The starting design is a 68-residue helical minibinder that rests two of its helices against a nuclear transport factor 2 family protein from Salinispora. All structures and binding changes here are computed rather than measured, and reflect a model's assessment of each variant's interface.

Target: METLENADAENFAKLLREDVRVTMPPDPLWIVGRDVFVAVLVAQFDPASPAYFGTWRALPAHANGQPAIAGYVRRPGEAIYRPQVLNVFRIDEGMIAEITAFSPEVFASFNLPDSL

Starting design: NIMKELSKAISSKIKNKEELEEFKKEFKKKFGIDLEDYYEELKEKKEEEGSLIFFFYVALFEYVFKLE

Modelled complex:
């Protein structure tokens, strides 16, 4: 299963439909478009960016019969990777058409580790 | 509600620098504050809160302010 680390944003972009929709309930965040979302990922992986959140690792998962990736982040200066997001993907004609980003409190419901 | 309008505008309305400047005018008219000042406040809030969502919003602003 693929690991989402620093250099993988462009490889992940190849799986995204051009008009992919990204939401993060219950927050009103709403992104439409592959290029916008990839730019967000790149900024979050770049230590020089004001949007840098830390280093990322990922575990494969499934939610409601859909493929998913559980994202973990090690914040600068910390030793462990903490749960941050469960990205659930809707696939349409072999491409990711929608990403729903669930907050980390759902990790226990999916039997995901508390840390990495 | 401001952040929902911002994220949708960034994703669907703001494709170049000219559209960004028009959005800044509309934002100022609607909310009474400069978009750039709002962004500076958001950057400070992300440091205080330390949550992923604020860093996502900062990334959206960085994307849009670099458009040509």
């Amino acid at each position: 299963m693929e690991t989402l680390e620093n250099a993988d944003a462009e490889n992940f972009a190849k799986l995204l439909r051009e008009d992919v929709r990204v939401t993060m309930p219950p927050d009103p965040l709403w992104i439409v478009g592959r290029d916008v979302f990839v730019a967000v990922l790149v900024a979050q992986f770049d230590p020089a960016s004001p949007a840098y959140f830390g280093t990322w690792r990922a575990l494969p998962a499934h939610a409601n019969g859909q493929p998913a990736i559980a994202g973990y982040v090690r914040r600068p200066g910390e030793a462990i990777y903490r749960p941050q997001v469960l990205n659930v993907f809707r696939i349409d004609e072999g491409m990711i058409a929608e990403i729903t980003a669930f907050s980390p409190e759902v990790f226990a419901s999916f039997n995901l580790p508390d840390s990495l | 509600n401001i952040m929902k309008e911002l994220s949708k505008a960034i994703s669907s309305k703001i494709k170049n620098k000219e559209e960004l400047e028009e959005f800044k005018k509309e934002f100022k008219k609607k909310f009474g504050i400069d978009l750039e000042d709002y962004y500076e406040e958001l950057k400070e809030k992300k440091e205080e809160e330390g949550s992923l969502i604020f860093f996502f919003y900062v990334a959206l602003f960085e994307y849009v302010f670099k458009l040509e």

The binder's first helix follows the target loop from Pro28 to Val32, with binder Ser7 and Ser11 hydrogen bonding to the loop's backbone. The fourth helix, from binder Leu52 to Tyr63, covers a largely nonpolar target surface that includes Met24, Leu29, Ile31, Val40 and Phe53.

What happens with p.Leu52Val and p.Phe55Met in the binder's fourth helix? Predicted binding is essentially unchanged, and the starting design remains the running best. The shorter Val52 keeps target Val85 but loses target Phe53 and Trp56. Binder Met55 reaches both of those rings and target Gln84, while leaving target Ala51 and Tyr52. One substitution may be covering for the other.

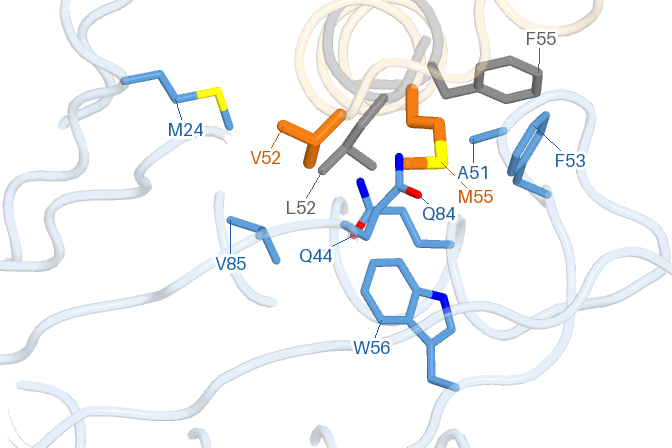
Binder substitutions p.Phe55Met and p.Leu52Val near target Phe53, Trp56 and Val85, with old side chains gray, new ones orange and target residues blue. Here and below, any dashes link polar atoms that lie close in one sampled model; the text follows the consensus of the predictions, so the two can differ.

How about p.Ser51Arg, p.Ile53Gln, p.Phe55Asn and p.Ala59Pro together? Predicted binding is greatly reduced, and the binder has no reliable placement. Polar amides replace side chains that lay against target Met24, Leu29 and Phe53, while proline, which lacks a backbone amide hydrogen, enters the helix opposite target Val40. Lost packing and a distorted helix are both plausible causes.

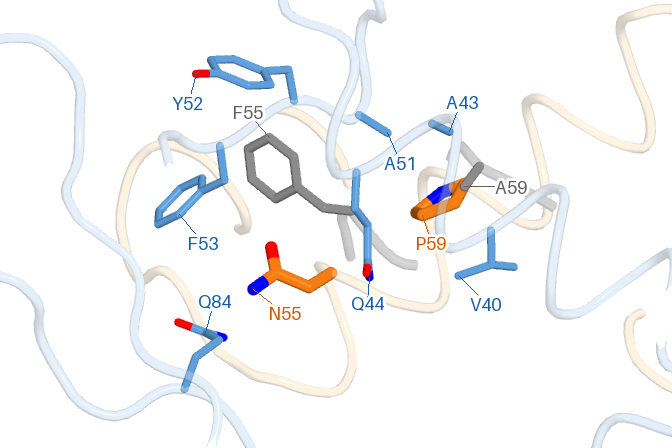
Binder p.Phe55Asn and p.Ala59Pro with target Val40, Ala51, Tyr52 and Phe53.

Suppose two charged residues become methionine, through p.Lys4Met and p.Glu62Met? The pair is expected to hurt. In the running best, binder Lys4 leans on target Pro28 and binder Glu62 on target Pro50. Charged ends may suit these sites if they stay in water, but the variant's position is too uncertain to show which substitution matters.

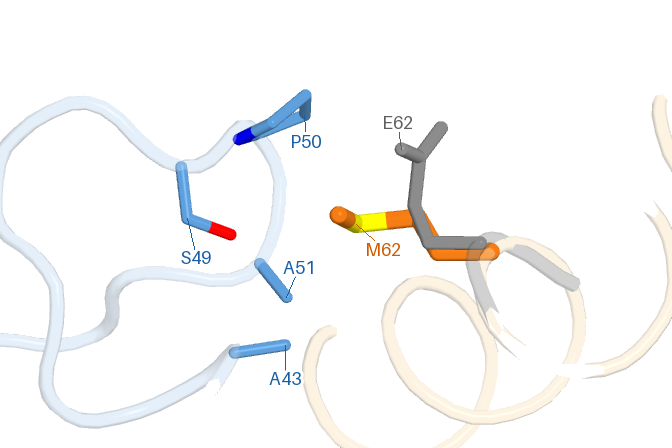
Binder p.Glu62Met beside target Pro50 and Ala51.

What do p.Phe55Lys, p.Tyr57Leu, p.Ala59Thr and p.Leu60Glu do to the fourth helix? They are strongly disfavored by the calculation, which settles on no clear complex. Binder Leu60 ordinarily meets target Ile31 and Val40, and binder Phe55 meets target Ala51 through Phe53. Burying charges against such neighbors is probably costly, though all four substitutions share the result.

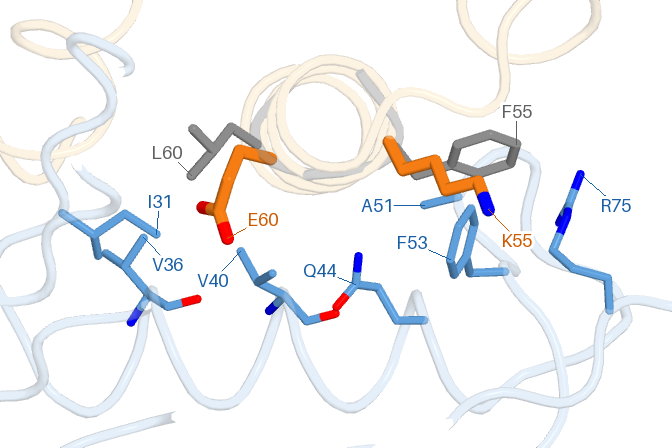
Binder p.Leu60Glu and p.Phe55Lys, laid onto the earlier pose, near target Ile31, Val40 and Phe53.

And one substitution in each contacting helix, p.Ser7Ala with p.Leu60His? This variant is predicted to bind much worse, with no trustworthy pose. Alanine lacks the hydroxyl that binder Ser7 can offer the backbone of target Trp30, and histidine brings a polar ring toward target Ile31 and Val40. Both helices may lose their footing at once.

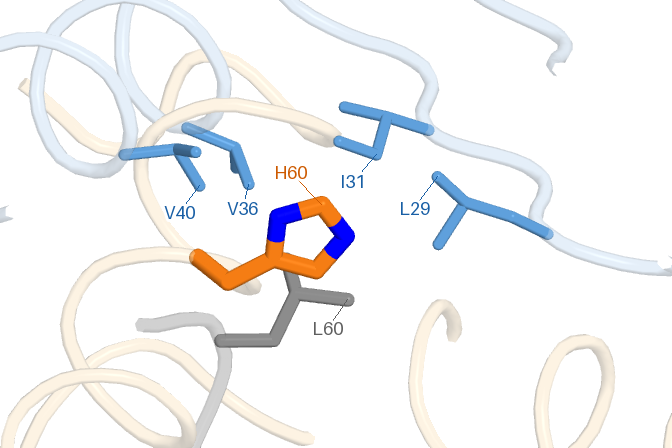
Binder p.Leu60His, overlaid on the earlier pose, among target Leu29, Ile31, Val36 and Val40.

What comes of p.Leu52Met and p.Tyr63Ala, toward opposite ends of the fourth helix? The combination is computed to be highly unfavorable, and its docking is unresolved. Alanine removes the ring that covered target Val36 and Ala39, while flexible methionine replaces the leucine set against target Phe53, Trp56 and Val85. The helix may need to be held at both ends.

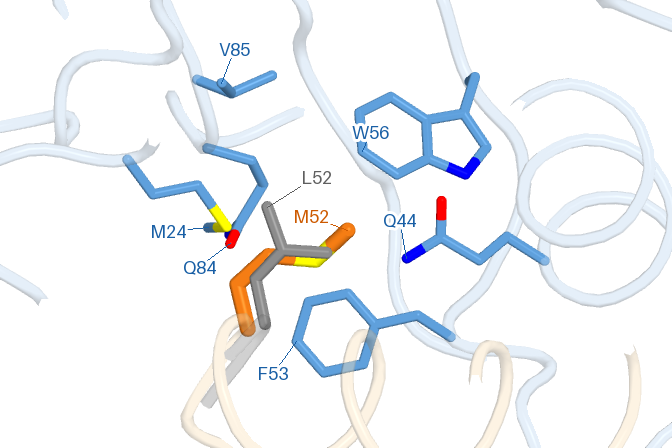
Binder p.Leu52Met with target Phe53, Trp56 and Val85.

How does the binder fare with p.Ile53Ser and p.Tyr63Met? Predicted binding is sharply reduced, leaving no dependable arrangement to inspect. Serine is probably too small and polar to replace binder Ile53 against target Met24 and Leu29. Binder Tyr63 also loses its ring again, although neither round tests that loss alone.

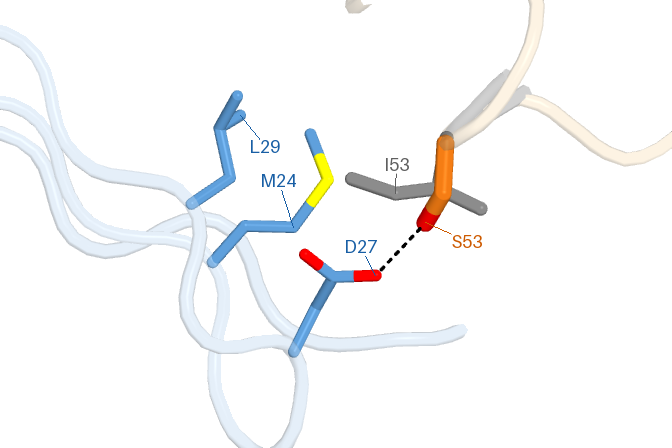
Binder p.Ile53Ser near target Met24, Asp27 and Leu29.

What should we expect from p.Ser11Tyr, p.Leu52Val, p.Phe55Trp and p.Leu60Phe? They are expected to hurt badly, and the model cannot place the binder with confidence. Three side chains grow, including binder Ser11, which sat close enough to hydrogen bond with the backbone of target Val32. Crowding is a reasonable inference, since nonpolar bulk helps only where it fits.

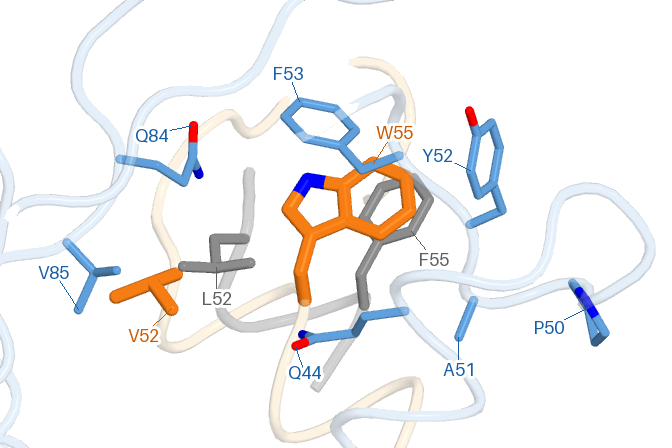
Binder p.Phe55Trp and p.Leu52Val beside target Ala51, Tyr52, Phe53 and Val85.

Where do p.Ser12Glu and p.Phe55Tyr lead? Predicted binding is improved, and this variant becomes the running best. Binder Tyr55 preserves the ring's packing against target Ala51, Tyr52 and Phe53 and adds a hydrogen bond to target Arg75. Binder position 12 makes no lasting contact before or after, so the added hydroxyl is the likelier explanation, though it is not isolated.

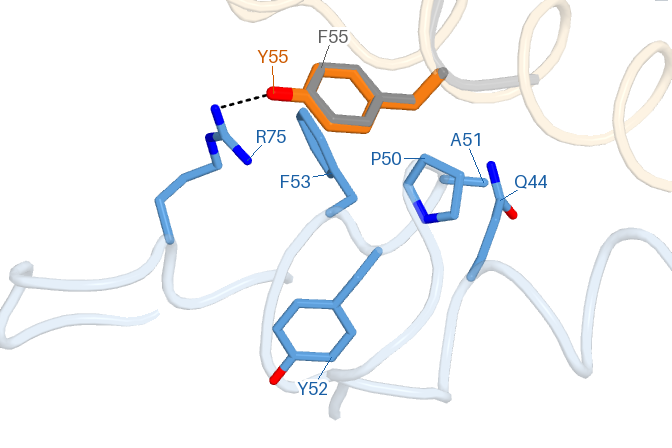
Binder p.Phe55Tyr with target Ala51, Tyr52, Phe53 and Arg75.

On that new background, what about p.Leu42Met and p.Tyr57Met? The variant is predicted to bind worse and is set aside. Binder Tyr57 hydrogen bonds to target Asp27 and rests on target Leu29, whereas Met57 only grazes that leucine. Binder position 42, in the third helix, stays out of steady contact, which suggests that the missing tyrosine is the main cost.

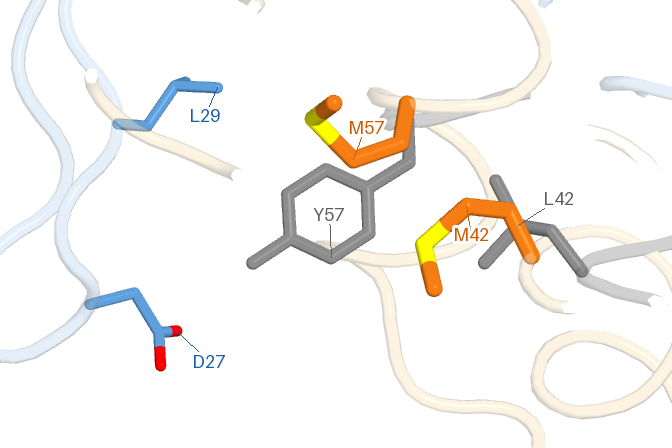
Binder p.Tyr57Met and p.Leu42Met, with target Asp27 and Leu29.

How does the calculation treat p.Tyr57Gln with p.Leu60Tyr? It strongly disfavors them and finds no convincing bound position. Glutamine can hydrogen bond but offers target Leu29 no ring, while tyrosine brings bulk and a hydroxyl to where binder Leu60 fits among target Leu29, Ile31 and Val40. Either mismatch could contribute.

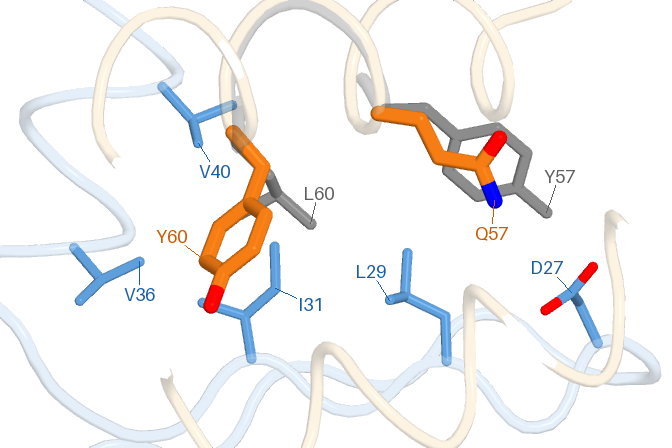
Binder p.Leu60Tyr and p.Tyr57Gln near target Asp27, Leu29, Ile31 and Val40.

What follows from p.Met3Ile and p.Lys46Ala? Predicted binding is about unchanged, so the running best stands. Binder Ile3 settles against target Leu29, which methionine only brushed, while binder Ala46 gives up the lysine's hydrogen bond to the backbone of target Pro50. The gain and loss may cancel, or both may matter little.

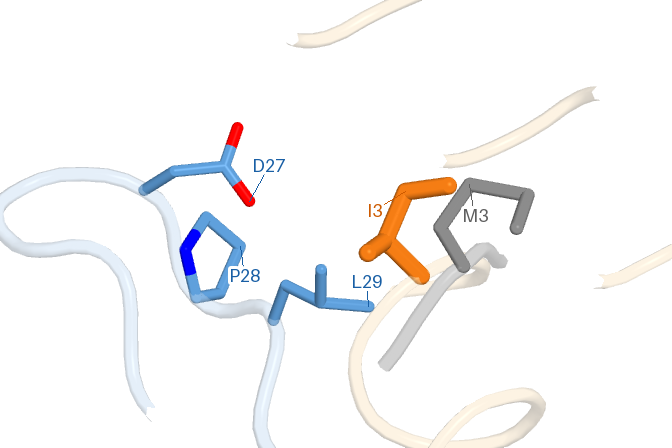
Binder p.Met3Ile beside target Asp27, Pro28 and Leu29.

What if two nonpolar side chains shrink, through p.Leu6Val and p.Phe56Ile? Predicted binding is greatly improved, and both substitutions are carried forward. Binder Ile56 retains target Met24, Leu29 and Val40 but no longer reaches target Phe37. Binder position 6 has no steady target contact in either form. Meanwhile, binder Met3 gains packing with target Pro28, and binder Lys4 and Lys8 gain packing and a backbone hydrogen bond, respectively, with target Trp30.

Smaller side chains may let the helices seat differently, though the contacts do not fully explain so large a gain. The bond from binder Tyr57 to target Asp27 disappears here, suggesting that this tyrosine's value does not depend on it.

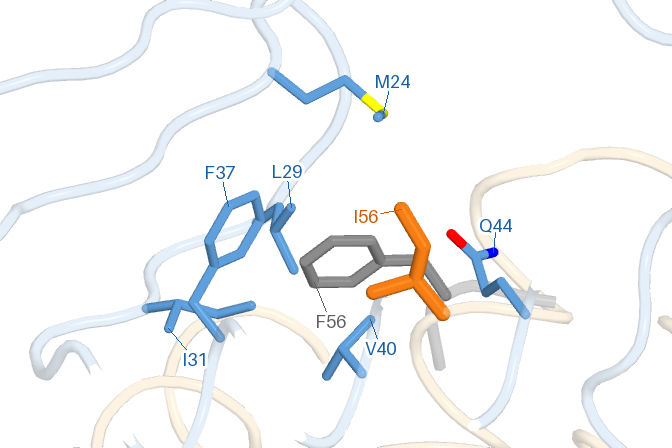
Binder p.Phe56Ile among target Met24, Leu29, Phe37 and Val40.

What is the effect of p.Asn1Ser and p.Ser51Lys, both outside the helices? They are computed to be very unfavorable, and the binding geometry becomes uncertain. Binder Asn1 lies against target Pro28 in the running best, and binder Ser51 just skims target Phe53. Such modest contacts do not account for the size of the loss.

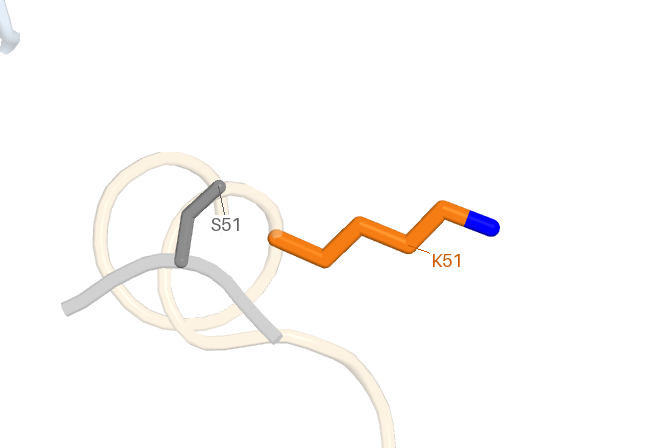
Binder p.Ser51Lys laid onto the earlier pose, with no target residue near enough to draw.

How do the neighboring substitutions p.Lys4Tyr and p.Glu5Asp turn out? They leave predicted binding roughly unchanged and are not kept. Binder Tyr4 holds the lysine's contacts with target Pro28 and Trp30 and adds target Leu29, while binder Asp5 makes no regular contact. Binder Met3 slips off target Pro28, perhaps offsetting the broader ring.

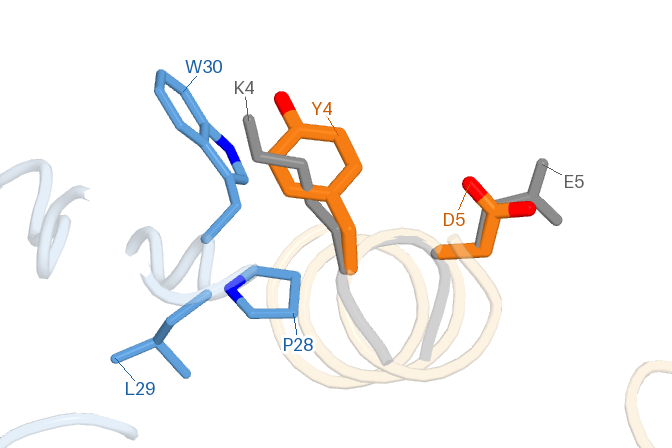
Binder p.Lys4Tyr and p.Glu5Asp along target Pro28, Leu29 and Trp30.

What do we get from p.Asn1Gly, p.Glu12Ile, p.Ile53Met and p.Glu62Arg? The design is predicted to bind far worse and lacks a well-defined pose. By now binder Glu12 hydrogen bonds to target Trp30, which an isoleucine side chain cannot do. Losing the branched binder Ile53 beside target Leu29, or reversing the charge beside target Pro50, could add to the damage.

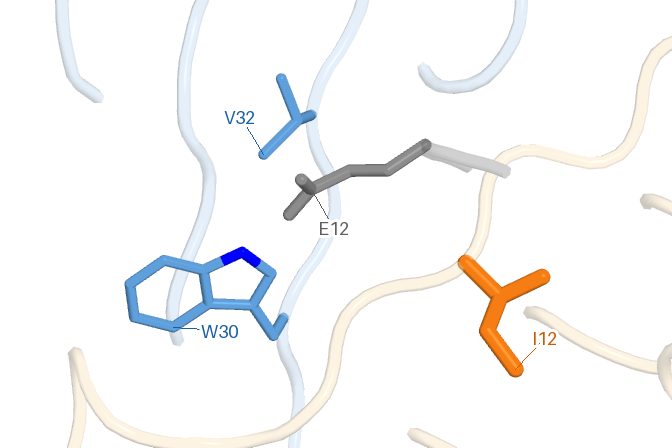
Binder p.Glu12Ile, placed on the earlier pose, near target Trp30 and Val32.

And if p.Lys4Tyr and p.Lys46Ala return alongside p.Glu47Lys and p.Phe54Tyr? This set is favored by the calculation and becomes the running best. Binder Tyr4 again spans target Pro28, Leu29 and Trp30. Binder Ser7 gains packing against that tryptophan, binder Ser11 bonds to its backbone, and binder Ile53 regains target Met24. Binder Ala46 gives up the bond to target Pro50, and binder positions 47 and 54 have no persistent target contact. Both returning substitutions appeared in neutral rounds, so the gain may come from the combination or from indirect effects of the other two.

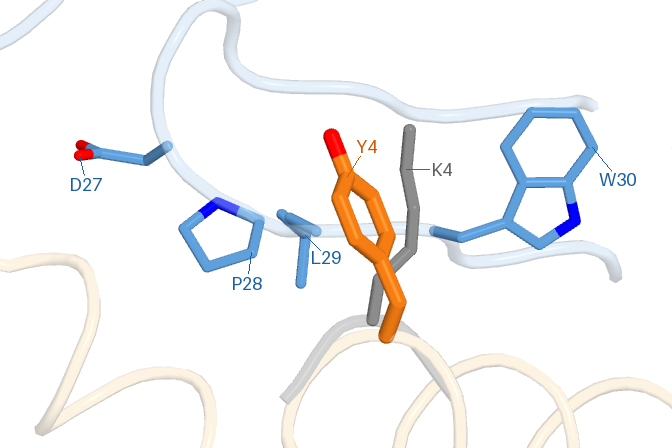
Binder p.Lys4Tyr with target Asp27, Pro28, Leu29 and Trp30.

That variant is the best overall and is predicted to bind far better than the start. It carries p.Lys4Tyr, p.Leu6Val, p.Ser12Glu, p.Lys46Ala, p.Glu47Lys, p.Phe54Tyr, p.Phe55Tyr and p.Phe56Ile.

Final design: NIMYEVSKAISEKIKNKEELEEFKKEFKKKFGIDLEDYYEELKEKAKEEGSLIYYIYVALFEYVFKLE

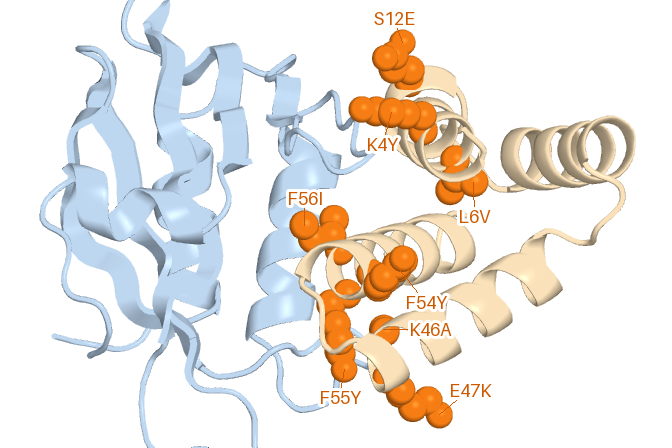
The whole final complex, with the target pale blue, the binder pale orange and side chains that differ from the start as orange spheres.

For this target, the predictions favor a fourth helix with closely fitted, branched nonpolar side chains: Leu52 against target Phe53 and Trp56, Ile53 and Ile56 against target Met24 and Leu29, and Leu60 with a small Ala59 against target Val40. Around them they favor binder tyrosines, with Tyr55 beside target Phe53 and Arg75, Tyr57 on target Leu29, and Tyr63 over target Val36 and Ala39. In the first helix, they favor small hydrogen-bonding residues at positions 7 and 11 for the backbone of target Trp30 and Val32, and they accommodate Tyr4 and Glu12 alongside. The bond from binder Lys46 appears dispensable.

The calculation disfavors variants that put charged or small polar groups into the nonpolar face, proline into the fourth helix, rings at binder position 60 or long basic residues at position 51, as well as those that remove binder Tyr57 or Tyr63. Because every round combines substitutions, these preferences are inferences, and together they point toward a snug aliphatic center edged with aromatic rings and hydrogen bonds.